# An antibody Fv against a WYL domain-containing protein

The target was a WYL domain-containing protein from Myxococcota.

Target sequence: MHADHQVFLDAIAAKRKLSVRFFDRKKNKERVVTCAPLDFGPLRGELEPVDRYQLWDLEGKRKPLNIPLLPADVVTMTPLDDTFDPATIITWAFKPGAWRVPRDWAEFS

Starting Fv, with VH and VL each numbered sequentially: VH: QVQLKQSGPGLVAPSQSLSITCTVSGFEYIPPLVSWVRQPPGKGLEWLGVIEGKDEKDYNSALKSRLTISKDNSKSQVFLKMNSLQSEDTARYYCASEDFMDNAMEYWGQGTSVTVSA VL: DVLMTQSPLSLPVSLGDQASISCRSSQSLDRDYIDYLLEWYLQKPGQSPKLLIYKDDIRYSGVPNRFSGSGSGTDFTLKISRVEAEDLGVYYCFQGSHEPYTFGGGTKLEIK

This is the structural model for those sequences.
Amino acid sequence: MHADHQVFLDAIAAKRKLSVRFFDRKKNKERVVTCAPLDFGPLRGELEPVDRYQLWDLEGKRKPLNIPLLPADVVTMTPLDDTFDPATIITWAFKPGAWRVPRDWAEFS
Amino acid sequence: QVQLKQSGPGLVAPSQSLSITCTVSGFEYIPPLVSWVRQPPGKGLEWLGVIEGKDEKDYNSALKSRLTISKDNSKSQVFLKMNSLQSEDTARYYCASEDFMDNAMEYWGQGTSVTVSA
Amino acid sequence: DVLMTQSPLSLPVSLGDQASISCRSSQSLDRDYIDYLLEWYLQKPGQSPKLLIYKDDIRYSGVPNRFSGSGSGTDFTLKISRVEAEDLGVYYCFQGSHEPYTFGGGTKLEIK
Repeated sequence: MHADHQVFLDAIAAKRKLSVRFFDRKKNKERVVTCAPLDFGPLRGELEPVDRYQLWDLEGKRKPLNIPLLPADVVTMTPLDDTFDPATIITWAFKPGAWRVPRDWAEFS
Repeated sequence: QVQLKQSGPGLVAPSQSLSITCTVSGFEYIPPLVSWVRQPPGKGLEWLGVIEGKDEKDYNSALKSRLTISKDNSKSQVFLKMNSLQSEDTARYYCASEDFMDNAMEYWGQGTSVTVSA
Repeated sequence: DVLMTQSPLSLPVSLGDQASISCRSSQSLDRDYIDYLLEWYLQKPGQSPKLLIYKDDIRYSGVPNRFSGSGSGTDFTLKISRVEAEDLGVYYCFQGSHEPYTFGGGTKLEIK
């Protein structure tokens, strides 16, 4: 887990945007993204599951907009004043119980 | 568990249209994005297009004028339509789907063999 | 459009050999973020393609650990540490970083 893990969980609960600074190992540089926190857990199809911060790029222009980050690659996670609407992210039928981190997102819980 | 089942015609006359249906079942939570891929006999795979989220679509640039991808969420079906078929369109046509979080074509239909004969 | 060039086109091996398949893109597959949307698929005769590796180096569930992916930018490699009979078939790389998405031409892994 990253030191800012509780910041991430609190942002899910509050539907709060995050500014996440992380190290991009393949490009050997730090990057910053404005995102919505979605979950903390492994990729569904991953053979050897490793927990990742599942982020949604709120400023991205090309799909897919999800960014799965290993905790070791996160530098900081900082809450922003702005909130996000889960309905703008989850745009097709959603089955409750999909998330590992519990939340009250109404029909998207 | 997850299954993609395809239906559609196998033999098509030149200049006619092709319609293939992909029926998706077995997803327990977030429904997938669906891509279409074809493979001419003895040749490689060719990506045709994708239908995403709120019916956003993207197509192979060389085929774009002849392709339409659509869906009916109430029936869990995705449709491929291709117009003005020529012999070069003879191929096996696949639908494939991806999980919202993985972003890869994890599940594939059995394929529909389409022959365009003179 | 991004051209994906695979080499070799045919790779004859003995069982137990190490195999290495190359995929090169005509443009960088870099995105604004970590993930290269570079995938490897295996198609056995008479079957639909099957996902092996996605996001460049992540093995899909059920894929043996003898398969590994690596690379960055324009150059990507699939390695098989010890080829087994079930590994025979045609391997395709695929990029999802730039629309329209594209496959490589394929590499046939076959017995000498």

Nothing was measured: all structures and outcomes came from computational prediction.

## The VL loops

The first candidate carried VL Ile58Lys, at a CDR-L2 position that rested against target Glu46. It underperformed the starting design in silico. The lysine lay against target Leu43 instead of pairing with the glutamate, and the pose shifted, breaking a distant salt bridge to target Lys63.

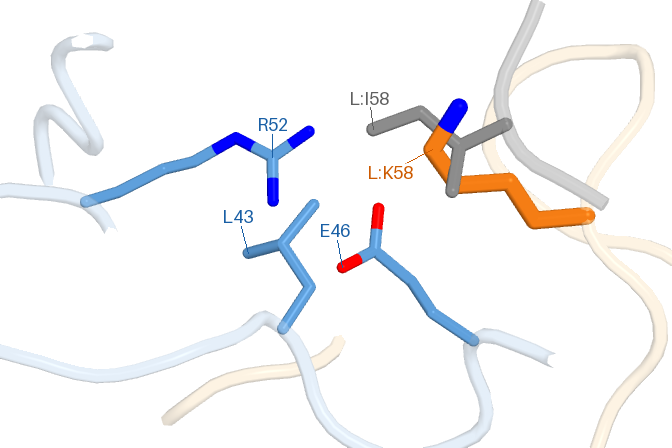
VL Ile58Lys near target Leu43, Glu46 and Arg52, with the old side chain gray, the new one orange and target residues blue. These views use one predicted model apiece and draw its polar contacts as dashes; the description keeps to bonds found in a majority of the models.

The next combined VL Arg31Gly and His98Tyr. The arginine had hydrogen-bonded to the target's 62–64 backbone and Lys27, but sat near the like-charged Arg62, which the histidine grazed. The pair came out ahead in the prediction and became the best design so far. Neither new residue made much contact, so relief of charge repulsion was a plausible cause, although the replacements were never separated.

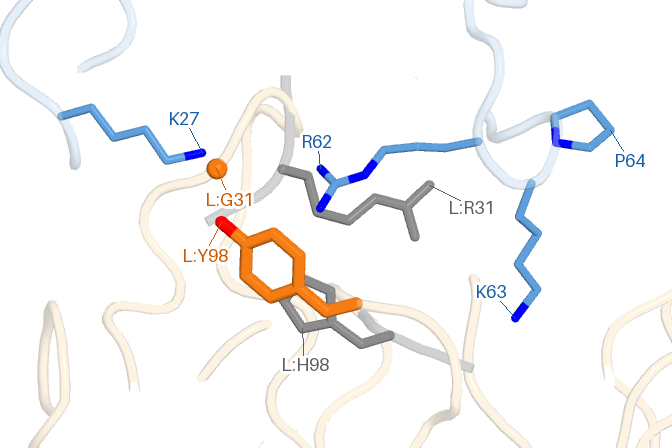
VL Arg31Gly and His98Tyr with target Lys27, Arg62, Lys63 and Pro64.

## Aromatic and nonpolar contacts of CDR-H1 and CDR-L1

VH Tyr29Arg was tried with VL Ile34Val. The tyrosine had hydrogen-bonded to target Arg44 and packed against it, Phe94, Ala98 and Trp99; the isoleucine touched target Phe22 and Ile67. A large predicted loss followed. Arginine kept only a bond to the Ala98 backbone, and valine no longer reached Phe22, so both sites gave up nonpolar contact.

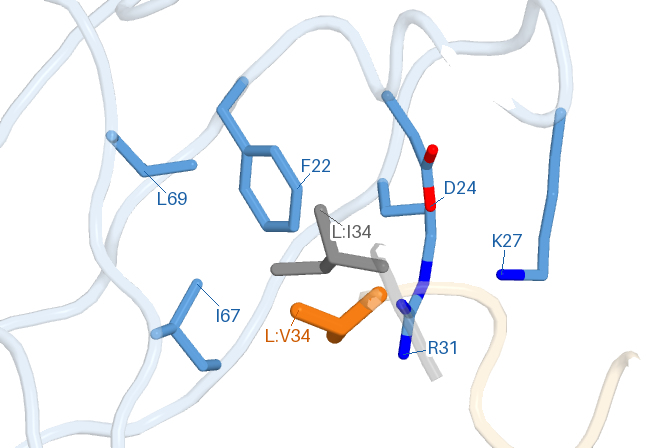
VL Ile34Val among target residues including Phe22, Ile67 and Leu69.

Another candidate paired VH Tyr29Phe, removing that tyrosine's hydroxyl, with VH Asn103Ser, where the asparagine only brushed target Asn66. It was predicted to bind much more weakly. Serine settled against target Pro64, while phenylalanine kept Ala98 and Trp99 but lost Arg44. Looser contact around Arg44, also seen in CDR-H3, may have contributed.

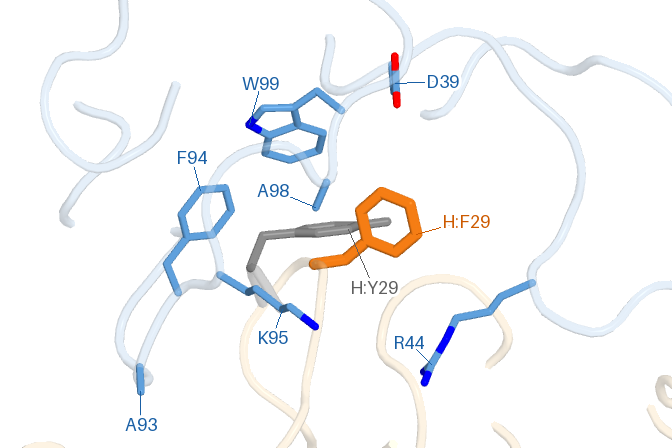
VH Tyr29Phe amid target residues including Arg44, Phe94, Ala98 and Trp99.

VL Tyr36Thr replaced a ring that lay against target Lys26. This candidate came out behind in the prediction. Threonine hardly reached the lysine, suggesting that the ring's broad face had usefully covered its hydrocarbon stem.

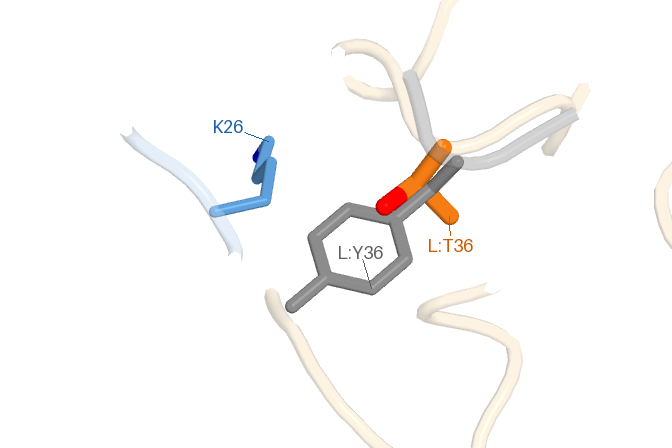
VL Tyr36Thr beside target Lys26.

VH Tyr29Phe was then combined with VL Tyr36Arg, altering the tyrosines on target Arg44 and Lys26, respectively. The combination underperformed badly in silico. Phenylalanine retained most of its packing but again lost Arg44, and the new arginine brought positive charge close to Lys26. Either could have been responsible.

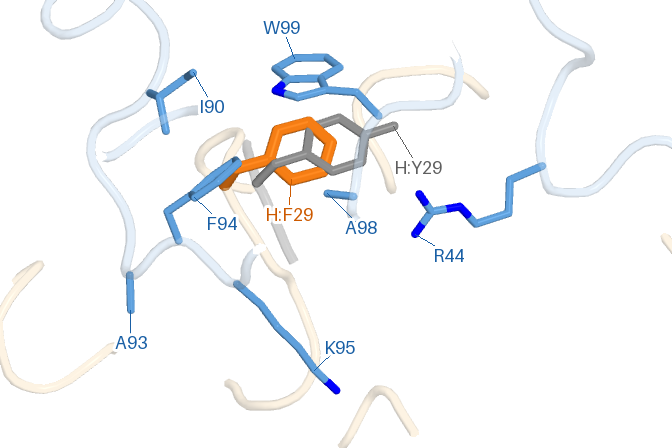
VH Tyr29Phe with target residues including Arg44, Phe94 and Trp99.

## The middle of CDR-L1 and neighboring CDR-L2

VL Asp35Tyr replaced a residue that formed a salt bridge with target Lys26. The result was a predicted gain, and it was carried forward. The tyrosine packed on target Pro68 and hydrogen-bonded to its backbone and to Arg52, while CDR-H3 gained bonds to target Asn66. A ring with a polar tip apparently offered more than the salt bridge had.

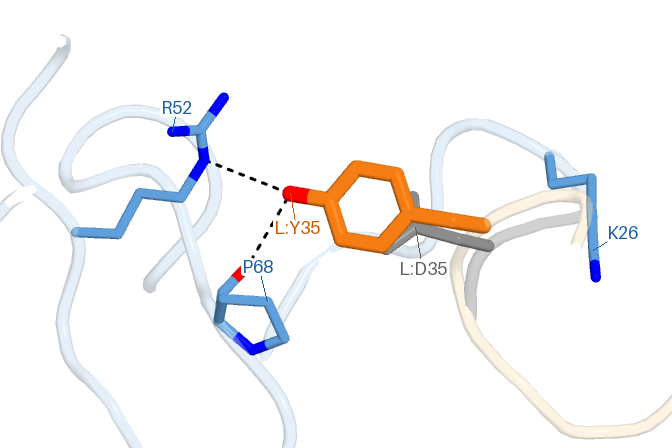
VL Asp35Tyr with target Lys26, Arg52 and Pro68.

VL Tyr33Gly removed a side chain that lay on target Pro64 and Asn66 and bonded to the latter's backbone. Predicted binding weakened. Only a main-chain hydrogen bond to target Lys26 survived, so the missing ring and hydroxyl were the likely cause.

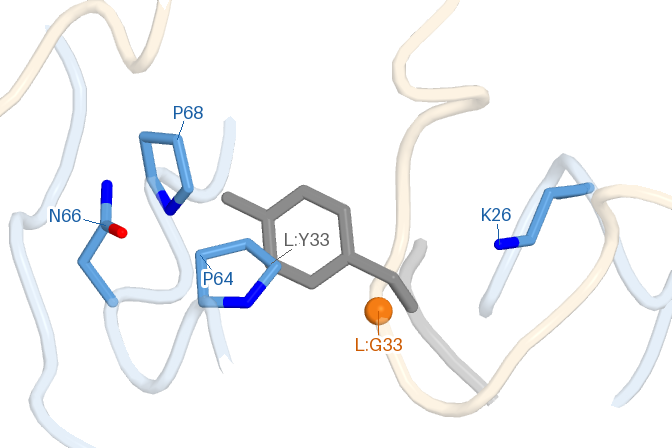
VL Tyr33Gly with target Lys26, Pro64, Asn66 and Pro68.

VL Asp32Leu came with VL Arg59Trp. The aspartate's backbone had bonded to target Arg31; the arginine had packed on target Leu47 and paired with it backbone to backbone. The candidate fell far behind in the prediction. Leucine touched target Arg62 instead, and tryptophan found no stable partner, suggesting that both anchors had come loose.

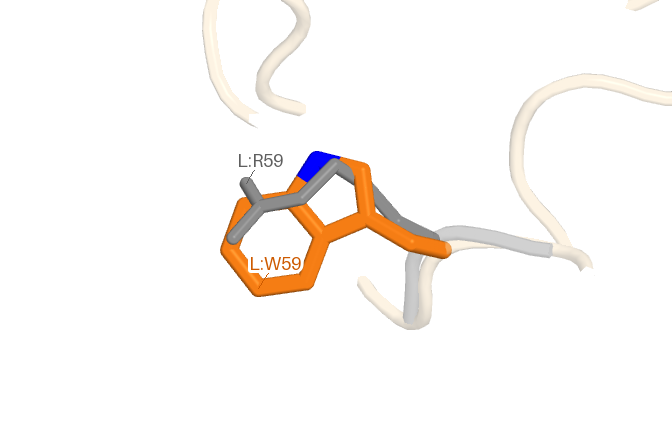
VL Arg59Trp, with the old binder overlaid on the new pose and no target residue near enough to draw.

## The VH loops around target Trp92 and Arg44

VH Pro32Tyr and Gly53Ser changed two small residues that scarcely touched target Trp92 and, for the glycine, Thr91. Together they outperformed the best design so far in silico and took its place. Tyrosine packed against target Trp56 and Trp92, while serine contacted Trp92 and hydrogen-bonded to Thr91. Both probably filled underused space, though their shares were unknown.

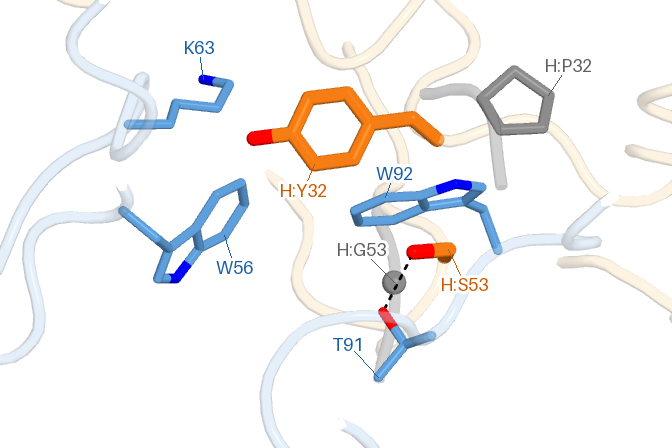
VH Pro32Tyr and Gly53Ser with target Trp56, Lys63, Thr91 and Trp92.

VH Tyr29Asn was joined by VH Phe100Ser. By then the tyrosine rested only on target Ala93, whereas the phenylalanine packed against target Arg44, Trp92 and Trp99 and bonded through its backbone to Asn66. The predicted loss was large. Both small polar residues made only glancing contact, and VH Tyr32 lost target Trp56, consistent with a disrupted aromatic cluster.

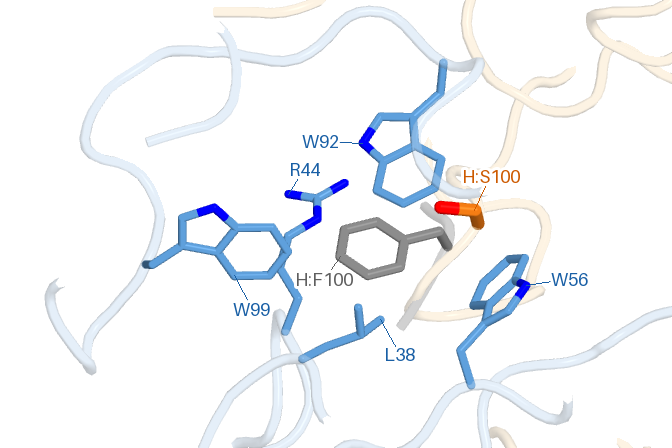
VH Phe100Ser with target Leu38, Arg44, Trp56, Trp92 and Trp99.

VH Phe100Leu altered the same ring, alongside VL Ile34Leu at a position touching target Phe22, Ile67 and Leu69. This candidate underperformed in silico. VL Leu34 kept those partners and added Asp24 and Pro68, but VH Leu100 packed only on target Trp56. An aliphatic side chain seemed an incomplete substitute for the ring, although neither replacement was isolated.

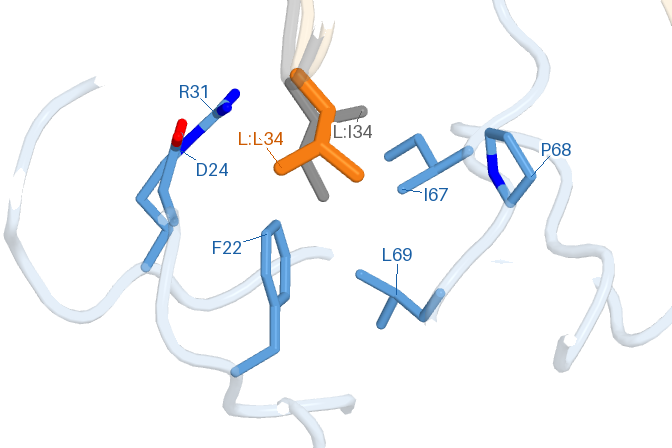
VL Ile34Leu with target residues including Phe22, Asp24, Ile67, Pro68 and Leu69.

VH Asp99Leu and VL Tyr54Lys replaced, respectively, a salt-bridge partner of target Arg44 and a framework residue that lay on target Leu43 and bonded to the Glu46 backbone. The pair came out far behind in the prediction. The complex could not be modelled with confidence, so new contacts could not be assigned. Disturbing two holds on one target loop was a possible explanation.

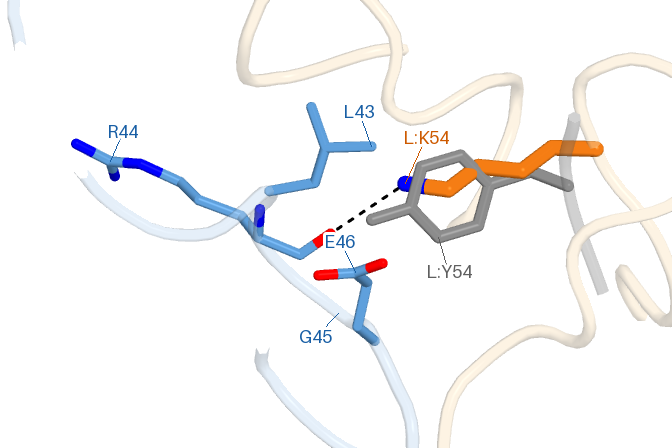
VL Tyr54Lys with target Leu43, Arg44, Gly45 and Glu46.

## Contacts with target Pro64 and Asn66

VH Asn103Phe changed a residue that now packed on target Pro64 and hydrogen-bonded to Asn66. Binding was predicted to be much weaker. Phenylalanine kept Pro64 but could not supply the bond, and VH Tyr32 lost both target tryptophans. The site appeared to suit a compact amide better than a bulky ring.

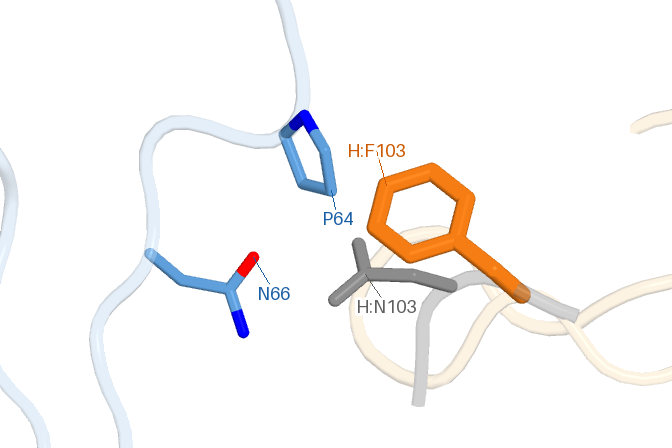
VH Asn103Phe with target Pro64 and Asn66.

VL Tyr33Asp and Leu37Phe replaced two residues on target Pro64, the tyrosine also engaging Asn66. The outcome was a predicted loss. Phenylalanine maintained the Pro64 contact, but aspartate, like glycine earlier, kept only the backbone bond to target Lys26, again implicating the missing tyrosine.

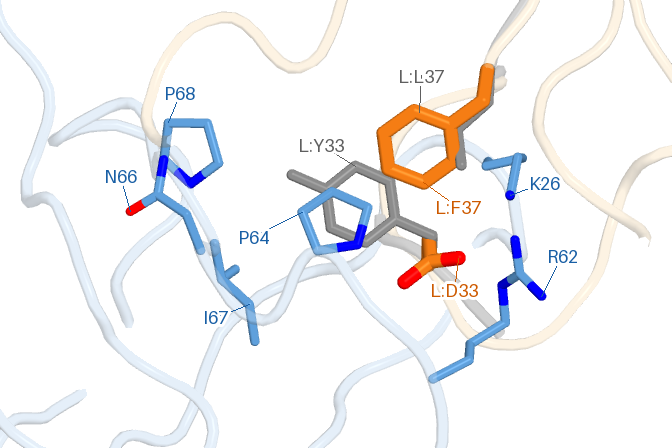
VL Tyr33Asp and Leu37Phe with target residues including Lys26, Pro64 and Asn66.

## The resulting interface

The best design overall was the tenth candidate, carrying VL Arg31Gly, Asp35Tyr and His98Tyr with VH Pro32Tyr and Gly53Ser. It far outperformed the start in silico, and its interface was predicted with confidence.

Final Fv: VH: QVQLKQSGPGLVAPSQSLSITCTVSGFEYIPYLVSWVRQPPGKGLEWLGVIESKDEKDYNSALKSRLTISKDNSKSQVFLKMNSLQSEDTARYYCASEDFMDNAMEYWGQGTSVTVSA VL: DVLMTQSPLSLPVSLGDQASISCRSSQSLDGDYIYYLLEWYLQKPGQSPKLLIYKDDIRYSGVPNRFSGSGSGTDFTLKISRVEAEDLGVYYCFQGSYEPYTFGGGTKLEIK

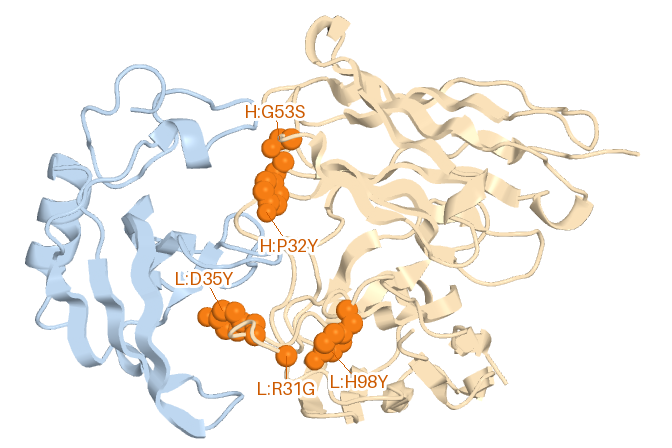
The final complex, with the target pale blue, the binder pale orange and side chains that differ from the start as orange spheres.

The predictions favored aromatic side chains at VH 32 and 100 against the target's tryptophans, with a small hydrogen-bonding residue at VH 53 beside target Thr91. They favored tyrosines at VL 33, 35 and 36, meeting target Pro64 and Asn66, Arg52 and Pro68, and Lys26, respectively. VH Asn103 suited target Asn66, and VL Ile34 covered the nonpolar patch around target Ile67.

On less direct evidence from paired replacements, they supported keeping VH Tyr29, along with VH Asp99, VL Tyr54 and VL Arg59 on the target's 43–48 loop. They disfavored shrinking the contacting rings, adding bulk at VH 103, putting lysine at VL 58 and, more tentatively, placing positive charge beside target Arg62 or Lys26.